Client: The target is a response regulator from Chitinophagaceae, possibly a single domain of it: MKKIILVEDDAAIRDVFSMALDPEKYEVLTYERGDSLLAGQTEVPDLFVLDKSIAGSNGLDICRFIKKSQQYHLVPVVILSASPDIVTSARQAGADDTITKPFTLKTLRTVIEKYTTQQG

The starting nanobody is: QVQLVESGGGLVQPGGSLRLSCAASRSLSINSFIGWYRQAPGKERESVASHFGGGPANYADSVKGRFTISRDNAKNTVYLQMNSLKPEDTAVYYCTTVDGDEFSLSWGQGTQVTVSS

The two are predicted to dock like this:
Amino acid sequence: MKKIILVEDDAAIRDVFSMALDPEKYEVLTYERGDSLLAGQTEVPDLFVLDKSIAGSNGLDICRFIKKSQQYHLVPVVILSASPDIVTSARQAGADDTITKPFTLKTLRTVIEKYTTQQG
Amino acid sequence: QVQLVESGGGLVQPGGSLRLSCAASRSLSINSFIGWYRQAPGKERESVASHFGGGPANYADSVKGRFTISRDNAKNTVYLQMNSLKPEDTAVYYCTTVDGDEFSLSWGQGTQVTVSS
């Protein structure tokens, strides 16, 4: 069972992530805000997925925090963004990949699988 | 972008029934996520019922056995049948879709349901 932490302030997007992934393979832990993560209070997942635009936070700032954290720095980070211009900024923040909205569920599943199966 | 308009809310006595409708401005893909959410005063928006693609419907524990989500693709309309209503079901009910082919999110403006004697 691979753990995915999603930080996303839209409730429907959080639900879609939880429903789109096989529950026998993935446990999706969703957060509306980055506060607990920035305080070091979440579990260590196998993958972080961060919306770039989160209420009260910038997903790139959270990514920078993750990549400097002794607790989290080895965990891959994928950034979701409405802007295709994000790729350079996400790389500079240390993100492992980006997904530009709009995207298909096939694309989502492919990226999730890419970053959760290489340890097996 | 799909526009969604909810209707069918109102005032009903405990034990009563309502049927909410969510009219979409265009046809919805069969691979779409369709959801009903509610928000009571001073509370966070919570999932009530949802359906994703060809899979089974999901329901919050508090509404299982009382609420049924359905869709009529010919009318581009999603329904929420609410039976055995309780005062704690009082909320604004919102419908949402996420198109499975484009991952395109839409929310309606909401319809008020009030359950009171």

Consultant: All structures and outcomes here come from computation, and none from experiment.

Client: Numbering sequentially along each chain, would the nanobody lose grip on the target with G100Y/F103V/L105R?

Consultant: Yes, its predicted grip loosens. These CDR3 mutations add an aromatic ring, remove another and introduce a positive charge. Neither the start nor this candidate has a reliable pose, so contacts cannot explain the loss.

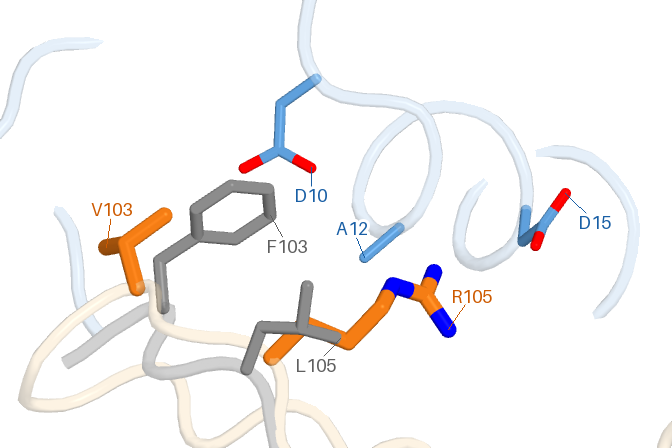
L105R and F103V with target Asp10, Ala12 and Asp15, the old binder overlaid on the new pose; old side chains are gray, new ones orange and target residues blue. These views use one predicted model apiece and draw its polar contacts as dashes; the discussion ignores those that don't recur across predictions.

Client: How would you characterise the impact of E102K on the bound state?

Consultant: The modelled bound state is essentially unaltered. Reversing this CDR3 charge leaves the pose uncertain, and the start remains the working design.

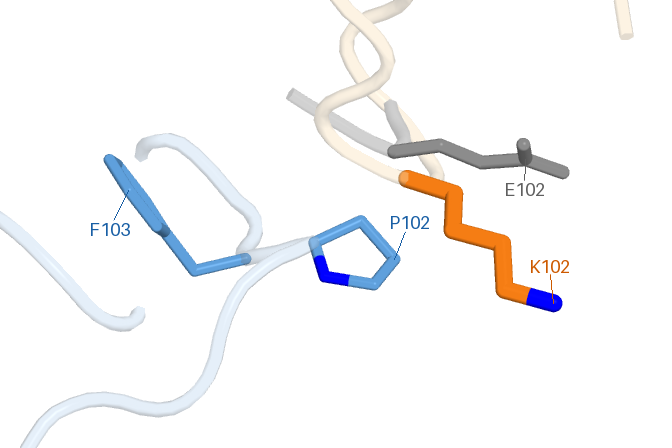
E102K with target Pro102 and Phe103.

Client: Quick sanity check on V98R: gain, loss, or wash?

Consultant: A predicted loss. A small hydrophobic CDR3 residue becomes long and charged, which could be costly if buried, but there is no dependable pose to confirm that.

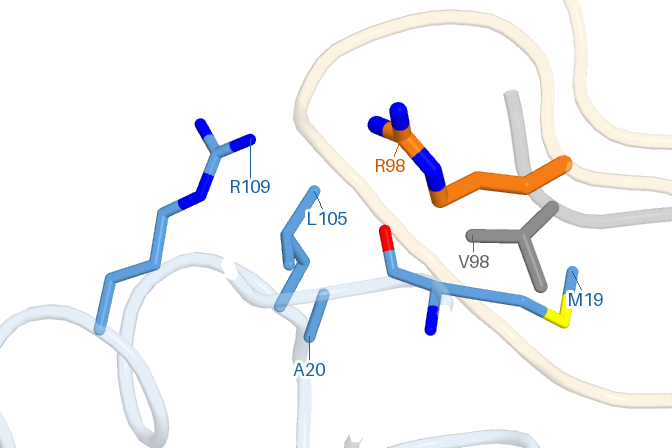
V98R with target Met19, Ala20, Leu105 and Arg109, the old binder overlaid on the new pose.

Client: Is it correct to say that N58D outperforms the working design in binding?

Consultant: No, it is predicted to underperform. It adds a negative charge to CDR2 with little change in shape. The pose stays unresolved, so the cause is unclear.

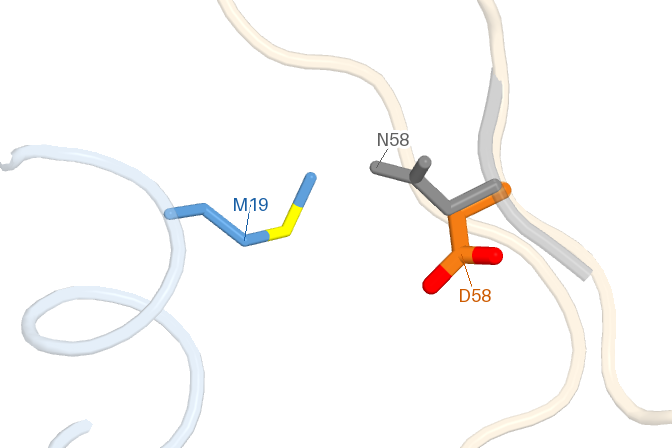
N58D with target Met19.

Client: If the S104W candidate were made, would it lose grip?

Consultant: No, its grip is expected to tighten, and it becomes the working design. With serine at this CDR3 position there is no reliable pose, whereas Trp104 rests against target Pro102. Aromatic rings pair well with proline, so this contact plausibly helps settle the nanobody in place.

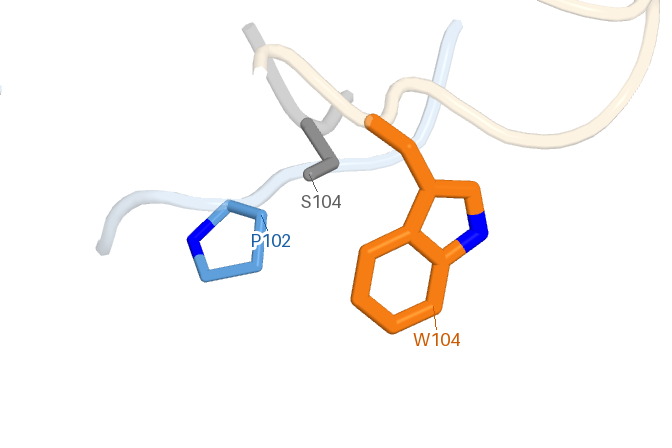
S104W with target Pro102.

Client: What does N58Y/F103I do to the bound state?

Consultant: It is destabilised in the model, so we keep the working design. There, binder Asn58 grazes target Met19, and binder Phe103 brushes the target loop of Pro102, Phe103 and Thr104. With a larger residue at 58 and a smaller, branched one at 103, the pose becomes uncertain again. Either could be responsible.

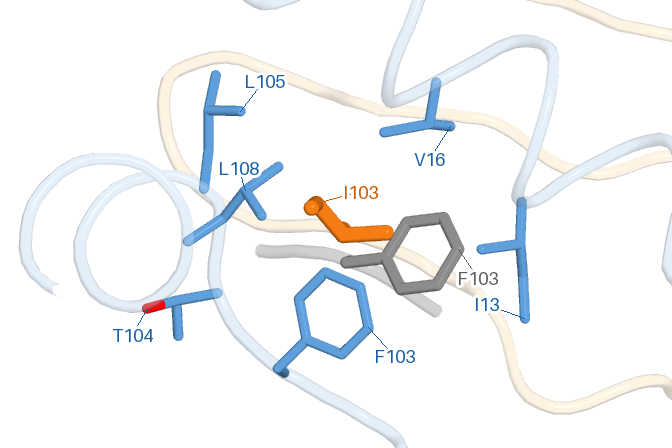
F103I with target Ile13, Val16, Phe103, Thr104, Leu105 and Leu108.

Client: G100T/F103V: gain, loss, or wash?

Consultant: A computed gain, and both mutations carry forward. Binder Gly100 only skims target Leu105, but Thr100 hydrogen-bonds through its backbone to target Thr104 and to the backbone of Lys106. Binder Val103 sits against target Pro102 and Phe103, which the phenylalanine merely brushes, and binder Asp99 gains a backbone hydrogen bond with target Leu105. CDR3 seems to lie closer along this stretch, though neither mutation can take the credit alone.

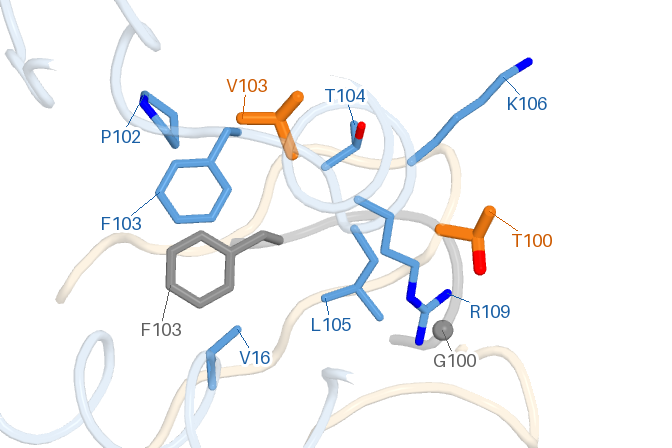
F103V and G100T with target Val16, Pro102, Phe103, Thr104, Leu105 and Lys106.

Client: Does F33Y/S50D/V98L outperform the working design?

Consultant: No, it is predicted to underperform badly, and we drop it. In the working design, Phe33 in CDR1 lies against target Asp15 and Val16, Ser50 in CDR2 against Met19, and Val98 against Val16 and Leu105. The candidate has no trustworthy pose. An added hydroxyl, a negative charge or extra bulk could each upset this largely hydrophobic patch.

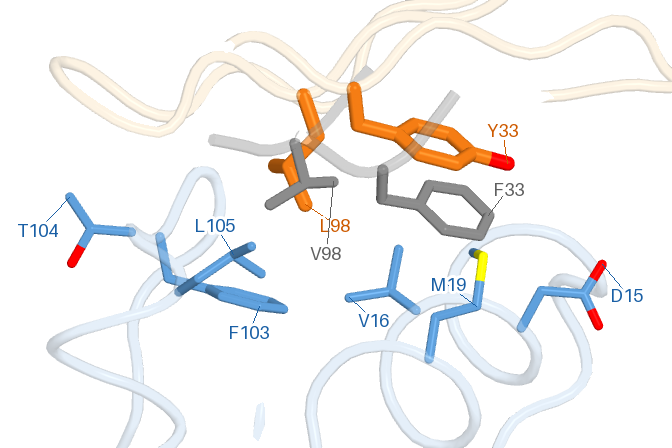
V98L and F33Y with target Asp15, Val16, Met19, Phe103, Thr104 and Leu105.

Client: Would F52L loosen the grip?

Consultant: No, the predicted grip tightens greatly, making this the working design. Phe52 in CDR2 contacts target Met19, Ala20 and Leu105. Leucine keeps Met19 and Ala20 but gives up Leu105, while binder Val98 picks up target Thr104. The smaller hydrophobic side chain may let the nanobody seat better against the helix, although these modest shifts do not fully explain so large a gain.

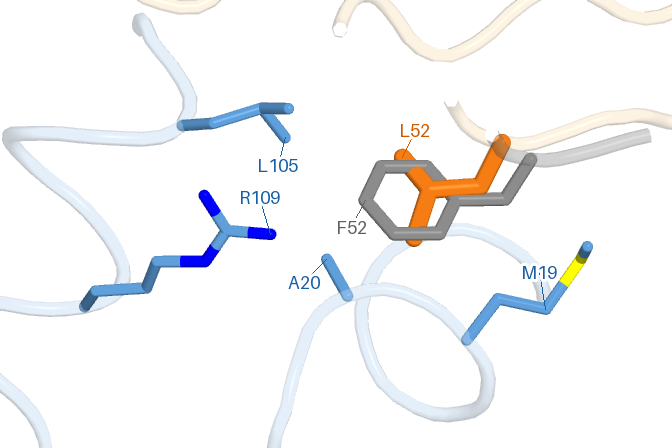
F52L with target Met19, Ala20, Leu105 and Arg109.

Client: How would you characterise the effect of F33W/V98I/V103K on the bound state?

Consultant: It is strongly destabilised in the prediction, so these are discarded. Beforehand, binder Phe33 covers target Asp15, Val16 and Met19; Val98 meets Val16, Phe103, Thr104 and Leu105; and Val103 meets Pro102 and Phe103. Afterwards no pose is dependable. Crowding at 33 or 98 is plausible, as is the cost of a charged lysine against nonpolar rings.

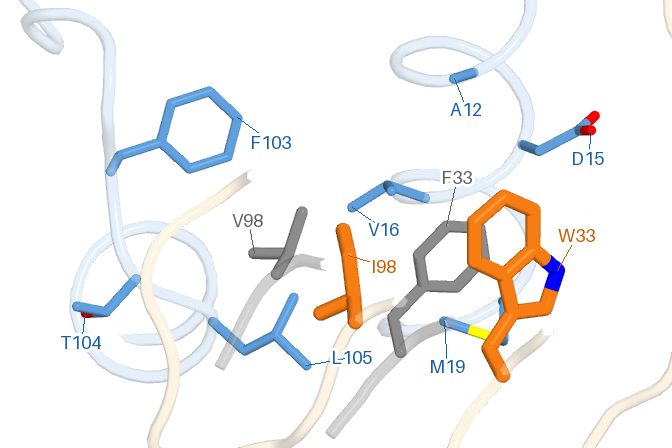
F33W and V98I with target Ala12, Asp15, Val16, Met19, Phe103, Thr104 and Leu105.

Client: Quick check on L105P: gain, loss, or wash?

Consultant: A modelled loss, so the working design stands. The binder's Leu105, in CDR3, has no lasting target contact, while proline nestles against target Asp10, Ala12 and Ile13. Binder Thr100 gains packing and a backbone hydrogen bond with target Leu105, and Glu102 reaches target Pro102. However, binder Ser50 leaves Met19, and Val98 leaves target Thr104 and Leu105. Proline restricts the backbone and may shift the loop, giving up more than it gains in this setting.

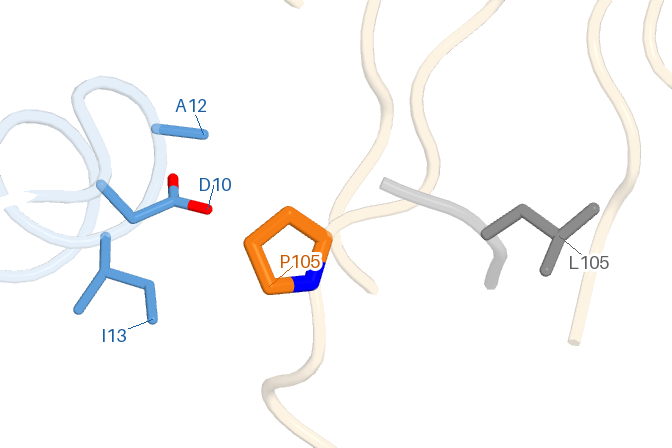
L105P with target Asp10, Ala12 and Ile13, the old binder overlaid on the new pose.

Client: Is it fair to say that V98F outperforms the working design?

Consultant: No, it is expected to underperform and is set aside. Binder Val98 touches target Val16, Phe103, Thr104 and Leu105, but phenylalanine keeps only Val16. Binder Thr100 and Val103 gain packing on target Leu105, and Trp104 on Pro102. Against that, Ser50 loses target Met19, and the backbone bonds from binder Asp99 to Leu105 and from Thr100 to Lys106 disappear. The ring probably pushes this version of CDR3 out of position.

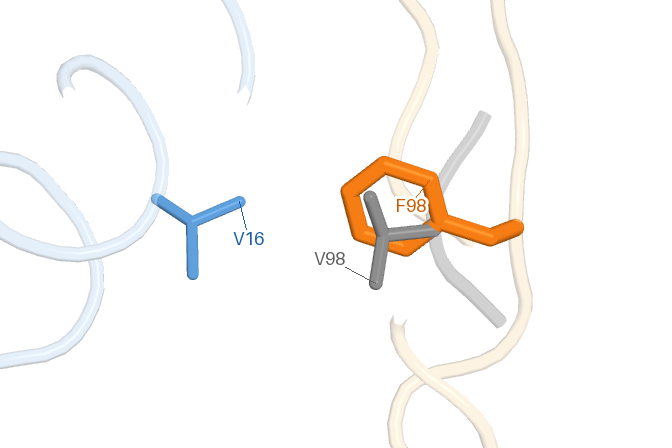
V98F with target Val16, the old binder overlaid on the new pose.

Client: Would the G55I/T100V/V103M candidate lose grip?

Consultant: Yes, its predicted grip loosens sharply, so nothing carries forward. Gly55 in CDR2 has no consistent contact, whereas isoleucine reaches target Met19. Binder Val100 keeps the backbone bond to Lys106, adds one to Thr104 and leans on target Leu105. Binder Met103 holds Pro102 but loses target Phe103, and Trp104 gains Pro102. The contacts hardly explain the drop; losing glycine's flexibility or the packing on target Phe103 might contribute.

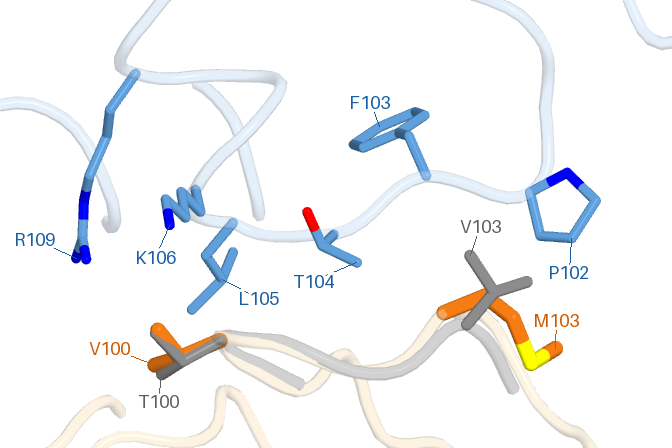
V103M and T100V with target Pro102, Phe103, Thr104, Leu105, Lys106 and Arg109.

Client: And the impact of D99M on the bound state?

Consultant: The computed bound state is about the same, and the working design keeps Asp99. Both residues make the same backbone-to-backbone hydrogen bond with target Leu105. That bond needs no particular side chain, which probably explains why exchanging an acid for a hydrophobic residue matters so little.

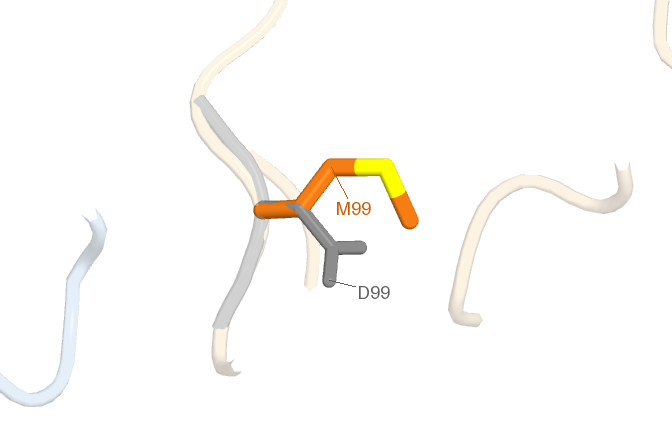
D99M, with no target residue near enough to be drawn.

Client: Is G55Y/L105P a gain, a loss, or a wash?

Consultant: A large predicted loss, and it is not kept. Neither original residue has a stable target contact. Tyr55 only grazes target Met19, Ala20 and Arg109, while Pro105 again meets Asp10, Ala12 and Ile13, with the same gains and losses elsewhere as L105P alone. Since that candidate loses less, tyrosine appears to add a cost, perhaps by straining a loop that suits glycine.

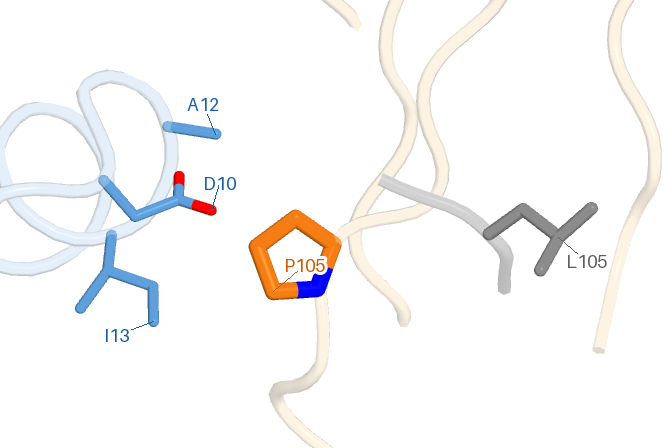
L105P with target Asp10, Ala12 and Ile13, the old binder overlaid on the new pose.

Client: Is it correct to say that P56G/V98F/L105P outperforms the working design?

Consultant: Correct, it is predicted to bind better, and all three mutations are kept. Position 56 in CDR2 has no persistent contact as proline or glycine. Phe98 again keeps only target Val16, and Pro105 meets Asp10, Ala12 and Ile13. Binder Leu52 gains target Leu105, and framework Glu44 meets target Glu32. Thr100's backbone bond moves from target Lys106 to Leu105, Asp99 loses its bond there, and Phe33 loses Met19.

V98F and L105P each lose alone, so the gain depends on context. They may accommodate each other, or Gly56 may let CDR2 adjust; no candidate separates these explanations.

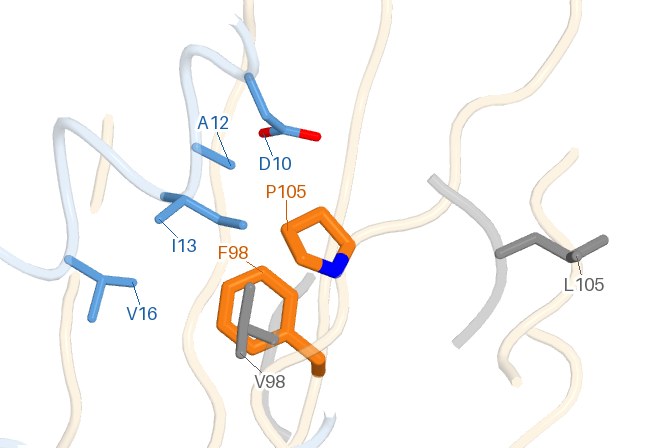
V98F and L105P with target Asp10, Ala12, Ile13 and Val16, the old binder overlaid on the new pose.

Client: Which design is best overall?

Consultant: That last one, carrying F52L/P56G/V98F/G100T/F103V/S104W/L105P. It has a confidently modelled interface and is predicted to bind far better than the start: QVQLVESGGGLVQPGGSLRLSCAASRSLSINSFIGWYRQAPGKERESVASHLGGGGANYADSVKGRFTISRDNAKNTVYLQMNSLKPEDTAVYYCTTFDTDEVWPSWGQGTQVTVSS

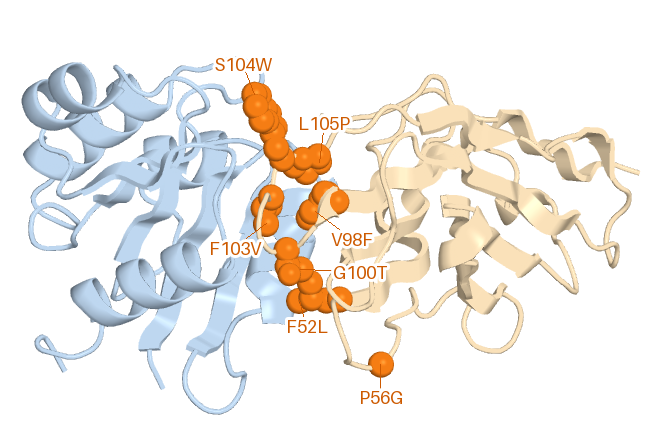
The final complex, with the target pale blue, the binder pale orange and side chains that differ from the start as orange spheres.

Client: So what does this target want from a binder?

Consultant: The predictions favor hydrophobic cover for the helical face bearing target Val16, Met19 and Ala20. Binder Phe33 and Phe98 cover Val16, small Ser50 meets Met19, and position 52 prefers leucine to phenylalanine.

Along target Pro102 to Leu105, they favor a close-lying CDR3: tryptophan at 104 against Pro102, with compact Thr100 and Val103 making backbone hydrogen bonds to target Leu105 and Phe103. The side chain at 99 appears to matter little.

The target's acids take hydrogen-bond donors from the framework: Tyr37 and Ser47 for Asp15, and Trp107 for Asp10. Binder Glu44 lies near the like-charged target Glu32, a possible weakness that remains untested.

The predictions argue against bulk at binder position 55 and new charges at 50, 98 or 103, though most of that evidence comes from combined mutations. They favor Phe98 and Pro105 only as a set with Gly56, so avoid adding either alone.